# Mutating a minibinder against a Halobacteriales tRNA deaminase

The binder covered a largely helical surface of tRNA(adenine(34)) deaminase from Halobacteriales, where hydrophobic side chains and glycines lay beside loops carrying charged residues.

Target sequence: MSGSTFDEFDHDSHMRTAFELAQEAAARGDRPFGSVLVRDDTAIMTDSNRVVTEDDIRRHPELHLAYRACQEYDPDERAEMVMYTSTEPCPMCAGGMRTAGFSRVVYSVGSDEIAAFTGNEPTVRSAEILDGISDVVGPVLNDEGRHVHREYDW

Starting minibinder, 67 residues: GNKLPKDDEEFFEFFFEMFSDDYEKYKKSGSLEDFSEKELRIAKAYAKSFKKMFPDYDFEFFDEALN

Predicted structure:
Amino acid sequence: MSGSTFDEFDHDSHMRTAFELAQEAAARGDRPFGSVLVRDDTAIMTDSNRVVTEDDIRRHPELHLAYRACQEYDPDERAEMVMYTSTEPCPMCAGGMRTAGFSRVVYSVGSDEIAAFTGNEPTVRSAEILDGISDVVGPVLNDEGRHVHREYDW
Amino acid sequence: GNKLPKDDEEFFEFFFEMFSDDYEKYKKSGSLEDFSEKELRIAKAYAKSFKKMFPDYDFEFFDEALN
């Protein structure tokens, strides 16, 4: 049997893991963001937001995983990877993922929705930054993802 | 010539790759005049993040993007 194609991946399971990581971040006192890096339908790295509790803007989970992936895997390996993340990446994180070269980025809650929760203006969308490099897929399990953010005291 | 904290050099190189195409465009003309509105929004977003990560690093490209 050949390896799994993206259409065959258990997208809902990976996204629900990202939601669990987001809830872990919230419980620690960080904003509720979680991310799962997947290869061949298997989670190979995960991260939750630690920006506040570690006092480090670099600890957005998408950015951190992109950085670690660049350290640990070559470009051809990274091109087989899919990022599942509870929230559409901000421009900084999308830039990091552009460098990492993941095949796809799958999000649940769009940056326009996050802007509404936080009272900020929407920024440049991930698909604009990742154009030609990574396919951006979303929203996935949007109602479940929105629930995570509604429970968080912004 | 700016100096980074020693632990930041590897991440700085990674972060530089994020905007390397924009920076090369800037270097060719010496200005942001040829940047589209979309390119300026992206450069400004990167510049804001850069200043938070590396507050002691002077980088003319991002200083101009913030103005």

All structures and binding changes were computed by structure prediction, not measured in the lab.

The binder's first helix laid F11 and F14 against target L63 and Y67, while its second ran across target I129, P91, M92 and I57. Each mutant was built from, and compared with, the best design up to that point, called the working design.

## F14D and E17R

F to D at position 14, with E to R at position 17, came out far behind in the prediction. In the first helix, binder F14 had touched target L63, A66, Y67, C70, G96 and T99, and binder E17 had met target T99. The mutant could not be placed reliably. Burying a carboxylate in that mostly nonpolar pocket was probably costly, though the arginine may have contributed.

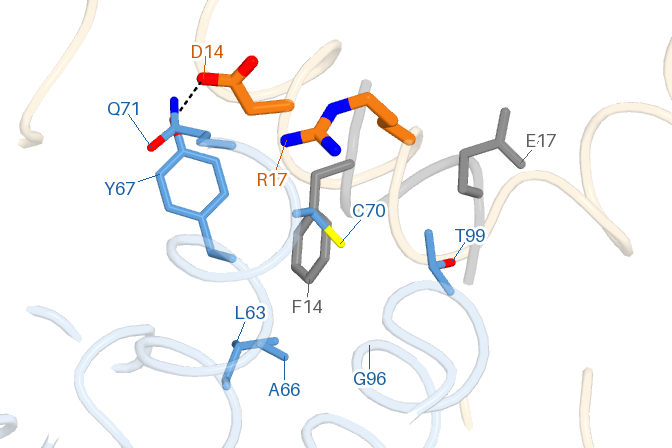
F14D and E17R near target L63, Y67 and T99, with old side chains gray, new ones orange and target residues blue. Only one of the repeated predictions is pictured each time, with dashes for its possible hydrogen bonds; the text counts only contacts that most of the models share.

## E17Q and S49D

The predicted effect of E to Q at position 17 and S to D at position 49 was positive, and both entered the working design. Binder position 17 still touched target T99, and position 49, in the second helix, still touched target M92. A negative charge had effectively moved between helices, but the unchanged contacts did not explain the gain.

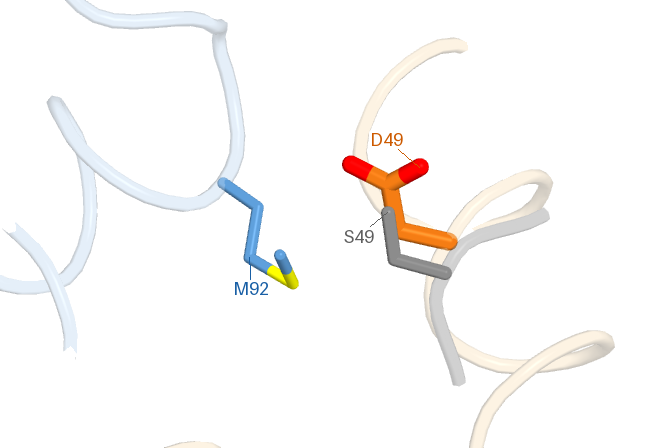
S49D beside target M92.

## E10G and F15P

E to G at position 10 plus F to P at position 15 was predicted to be severely damaging. In the starting model, binder E10 had touched target Y67 and hydrogen-bonded to Q71, while binder F15 had rested on target M92. No dependable binding mode emerged. Glycine and proline both tend to destabilize helices, so the first helix may have suffered.

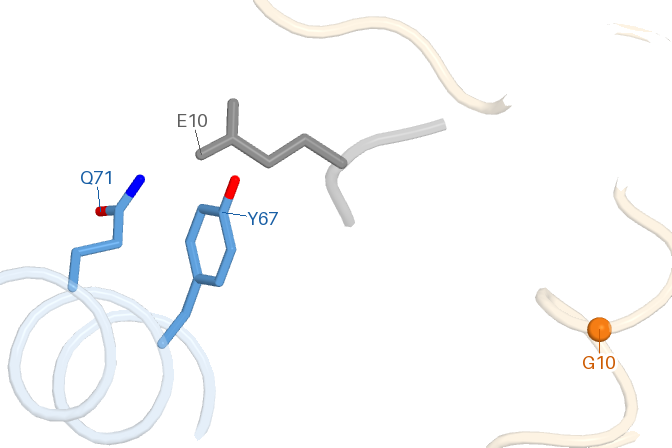
E10G, overlaid on the earlier design's pose, near target Y67 and Q71.

## E10T and A45D

Combining E to T at position 10 with A to D at position 45 was computed to be highly unfavorable. Binder A45 had sat against target P91, and the mutant's placement was uncertain. Aspartate plausibly brought too much charge and bulk to that nonpolar contact, although threonine also suits a helix less well than glutamate.

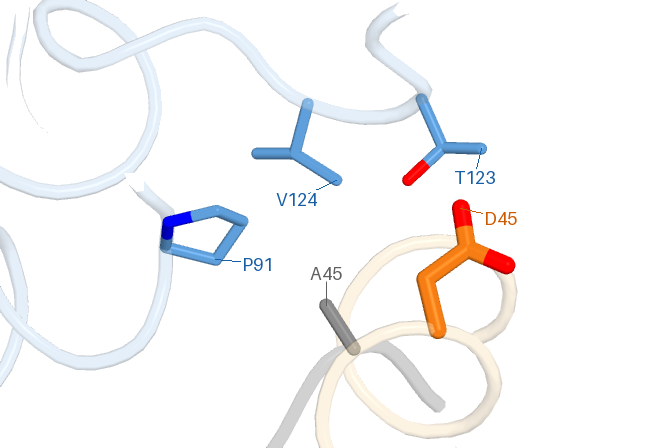
A45D, overlaid on the earlier design's pose, near target P91, T123 and V124.

## I42P and Y46L

With I to P at position 42 and Y to L at position 46, the mutant fell far behind in the prediction. Binder I42 had contacted target V124 and I129, and binder Y46 had covered target P91 and G95. No trustworthy complex was obtained. Proline could have distorted the second helix, and leucine lacked the flat ring that can lie over a glycine.

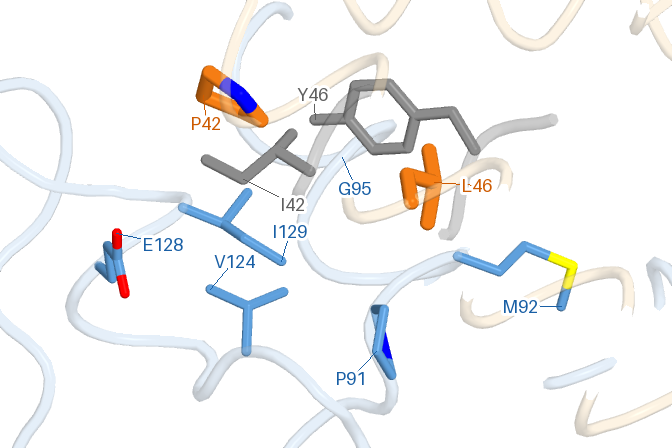
I42P and Y46L near target P91, G95, V124 and I129.

## F14V and R41K

F to V at position 14 and R to K at position 41 had a strongly negative predicted effect. Binder R41, in the second helix, had formed a hydrogen bond to the target's T123 backbone and a salt bridge with its E128. The new arrangement was unresolved. Lysine may not have reproduced both links, and valine was probably too short for the pocket that binder F14 had filled.

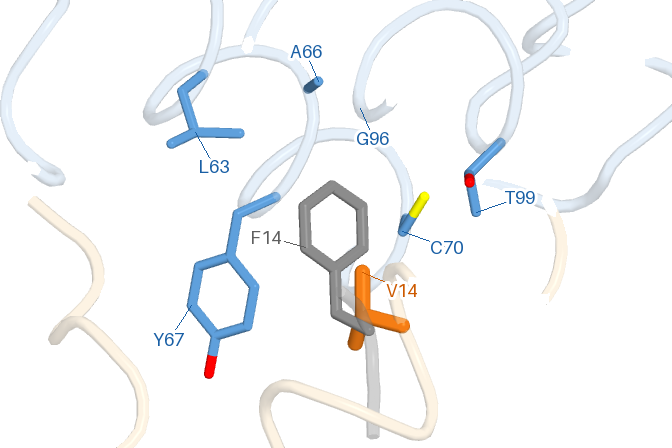
F14V among target L63, A66, Y67 and C70.

## F14V and D49I

Pairing F to V at position 14 with D to I at position 49 was predicted to be very damaging. Binder D49 had lain against target M92, but the mutant's contacts could not be read with confidence. The shared valine made loss of the binder's F14 ring the likeliest cause here and in the previous mutant, though it was never tested alone.

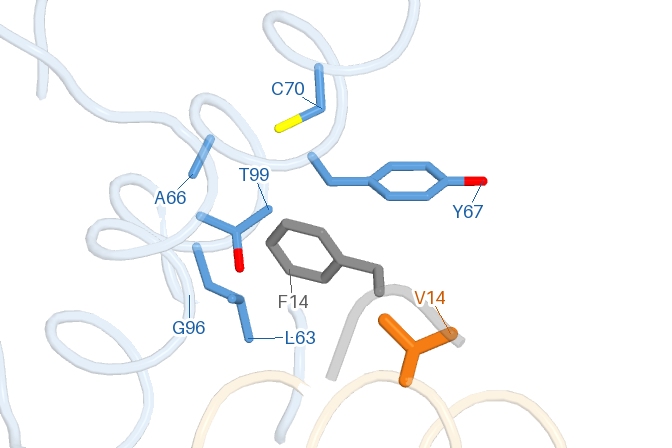
F14V with target Y67, G96 and T99 nearby.

## M18F and Y46W

M to F at position 18, together with Y to W at position 46, came out ahead in the prediction, and both were carried forward. Binder M18 had touched target G95 and G96. Phenylalanine kept those contacts, added target M92 and T99, and made a backbone hydrogen bond with target R98. Binder W46 still covered target P91 and G95, but also reached I129 and hydrogen-bonded to the P91 backbone.

Glycines leave a helix surface open to broad rings, which may explain the gain. Neither mutation could be credited separately.

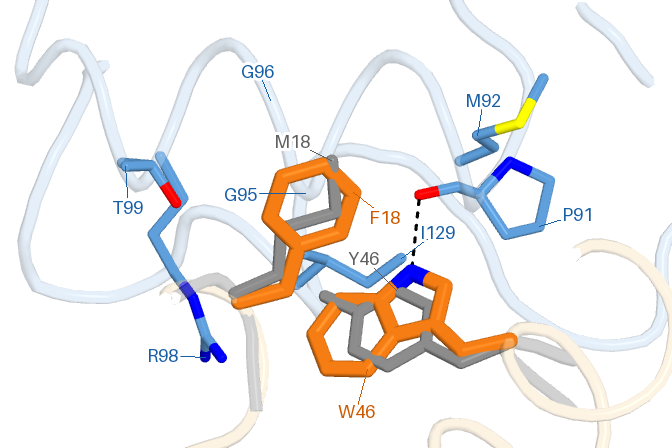
M18F and Y46W around target P91, M92, G95 and G96.

## F18Y and I42H

The computed result of F to Y at position 18 and I to H at position 42 was very unfavorable. Binder Y18 gained hydrogen bonds to the backbone of target M92 and G96 but lost the T99 contact. Binder H42 kept target I129 and traded V124 for a hydrogen bond to E128. Elsewhere, binder F14 lost target L63, binder F15 lost target M92, and binder K38 lost its bond to the target E128 backbone. The new polar interactions apparently did not repay the disturbed packing.

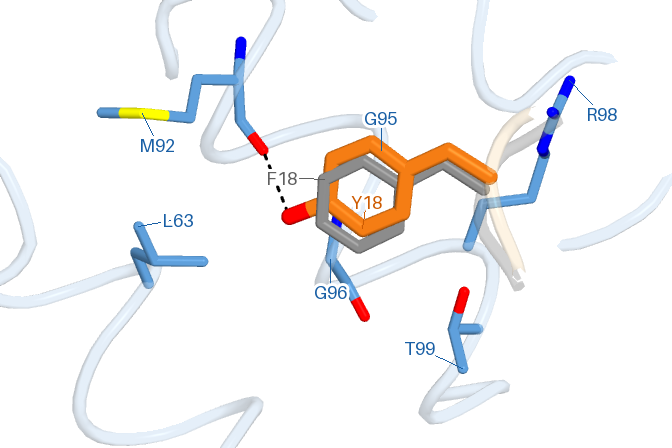
F18Y near target M92, G95, G96 and R98.

## D7E and M53I

D to E at position 7 with M to I at position 53 was predicted to be advantageous, and this became the working design. Binder D7 had only grazed target R58 and Y67, and the glutamate had no lasting contact. In the second helix, binder I53 retained target I57 and R58 and added M92. A better hydrophobic fit there was a plausible explanation, though the mutations were not separated.

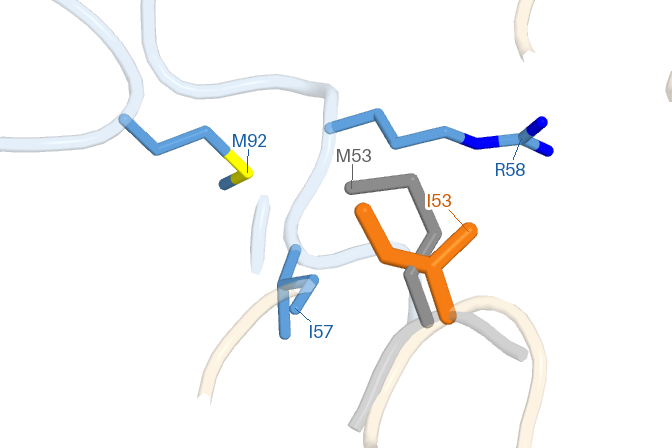
M53I beside target I57, R58 and M92.

## N2K and A45H

N to K at position 2 and A to H at position 45 left the mutant behind in the prediction. Binder position 2, in a loop, stayed off the interface. Binder H45 kept target P91 and reached T123, while binder R41 lost its hydrogen bond to that threonine's backbone and picked up target V124. The salt bridge from binder K38 to target D131 also disappeared, as did binder I53's contact with target M92. The larger histidine may have displaced its neighbors.

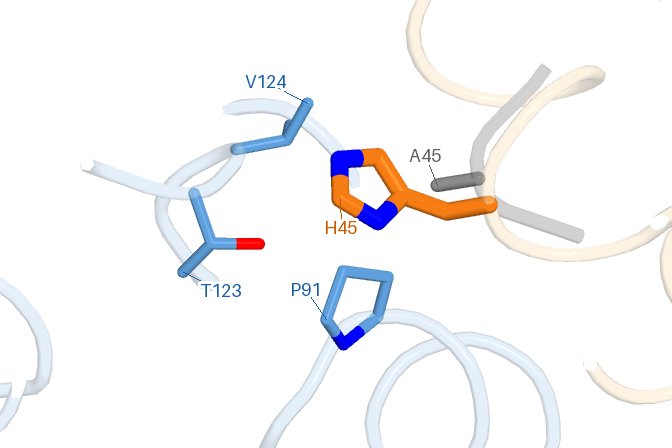
A45H near target P91, T123 and V124.

## P5S and E9Q

P to S at position 5 and E to Q at position 9 were predicted to be tolerated, with no clear gain, so neither was kept. These binder positions, in a loop and the first helix respectively, had no persistent target contact before or after. Binder F18 lost touch with target T99 at no evident cost.

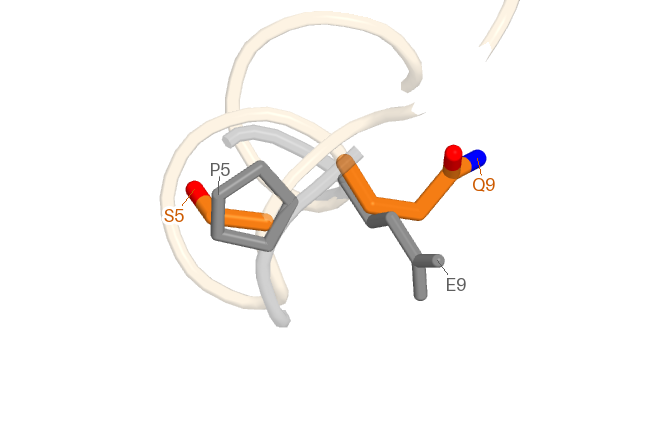
P5S and E9Q, with no target residue close enough to draw.

## K28E and K52E

The predicted effect of K to E at positions 28 and 52 was about neutral, and the working design stood. Binder position 28 remained clear of the target. Binder position 52 touched target I57 with either charge, suggesting that the side chain's carbon stem was enough. Binder I53 lost its contact with target M92.

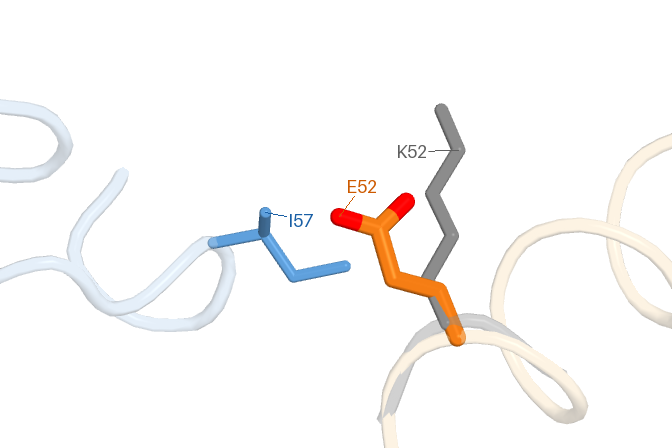
K52E beside target I57.

## I42N and D49M

I to N at position 42 alongside D to M at position 49 was computed to be strongly unfavorable. Binder N42 only skimmed target V124 and I129, where isoleucine had nestled, while binder M49 stayed on target M92. Binder R41 and W46 lost their hydrogen bonds to the target backbone, and binder F15 lost target M92, although binder F18 gained target L63. A polar residue at position 42 may have loosened the second helix's hold, but the methionine could have shared the blame.

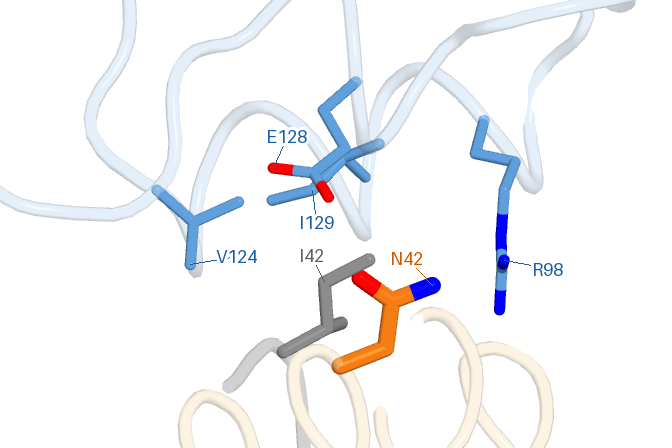
I42N near target V124, E128 and I129.

## F18M and Y57Q

F to M at position 18, with Y to Q at position 57, came out far behind in the prediction. The restored methionine touched target G95 and made backbone hydrogen bonds with R98 and T99, but lacked the ring's packing against target M92, G96 and T99. Binder loop position 57 had no regular target contact in either form. This supported a role for the phenylalanine, without excluding an effect of the glutamine on the binder's fold.

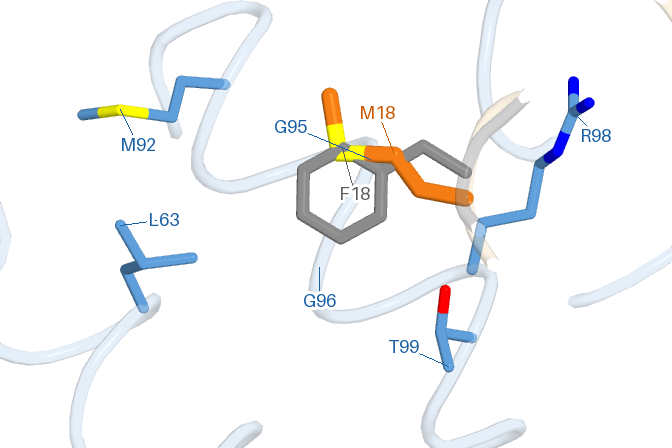
F18M near target M92, G95, G96 and T99.

## F15Y and F59V

F to Y at position 15 and F to V at position 59 came out roughly level in the prediction and were not adopted. Either ring at binder position 15 met target M92, and binder loop position 59 stayed out of the interface. Binder I53 again lost target M92 without a clear penalty, which cast doubt on that contact as the source of the earlier gain.

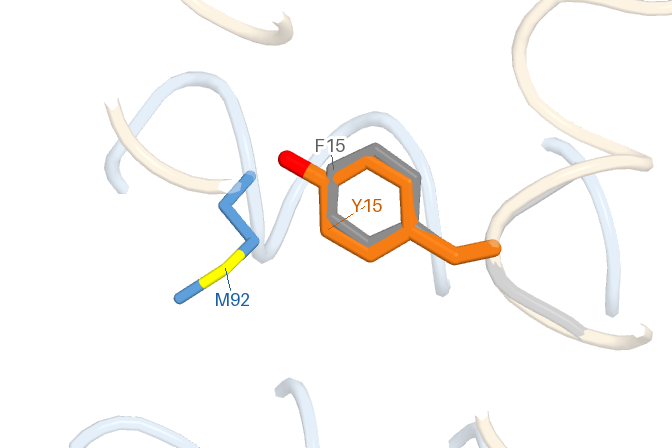
F15Y beside target M92.

## The final design and what the target favored

The best design came out far ahead of the start in the prediction and had a confidently modelled interface. It carried E to Q at position 17, S to D at 49, M to F at 18, Y to W at 46, D to E at 7 and M to I at 53.

Final sequence: GNKLPKEDEEFFEFFFQFFSDDYEKYKKSGSLEDFSEKELRIAKAWAKDFKKIFPDYDFEFFDEALN

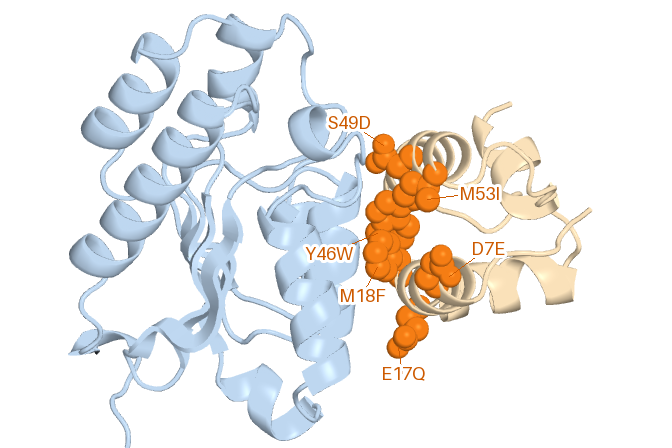
The whole final complex, with the target pale blue, the binder pale orange and side chains that differ from the start as orange spheres.

Because mutations came in pairs, preferences at single positions remained inferences. The predictions favored an aromatic center: binder F11 and F14 against target L63 and Y67, binder F18 over target G95 and G96, and binder W46 beside target P91. Around it, they favored hydrophobic I42 and I53, a small A45, either F or Y at position 15, and Q17 paired with D49. At the rim, binder D8, K38 and R41 formed modelled salt bridges with target R58, D131 and E128, respectively.

The predictions went against designs with a small or charged residue at binder position 14, methionine or tyrosine at 18, a polar residue at 42, extra bulk or charge at 45, or proline within either interface helix.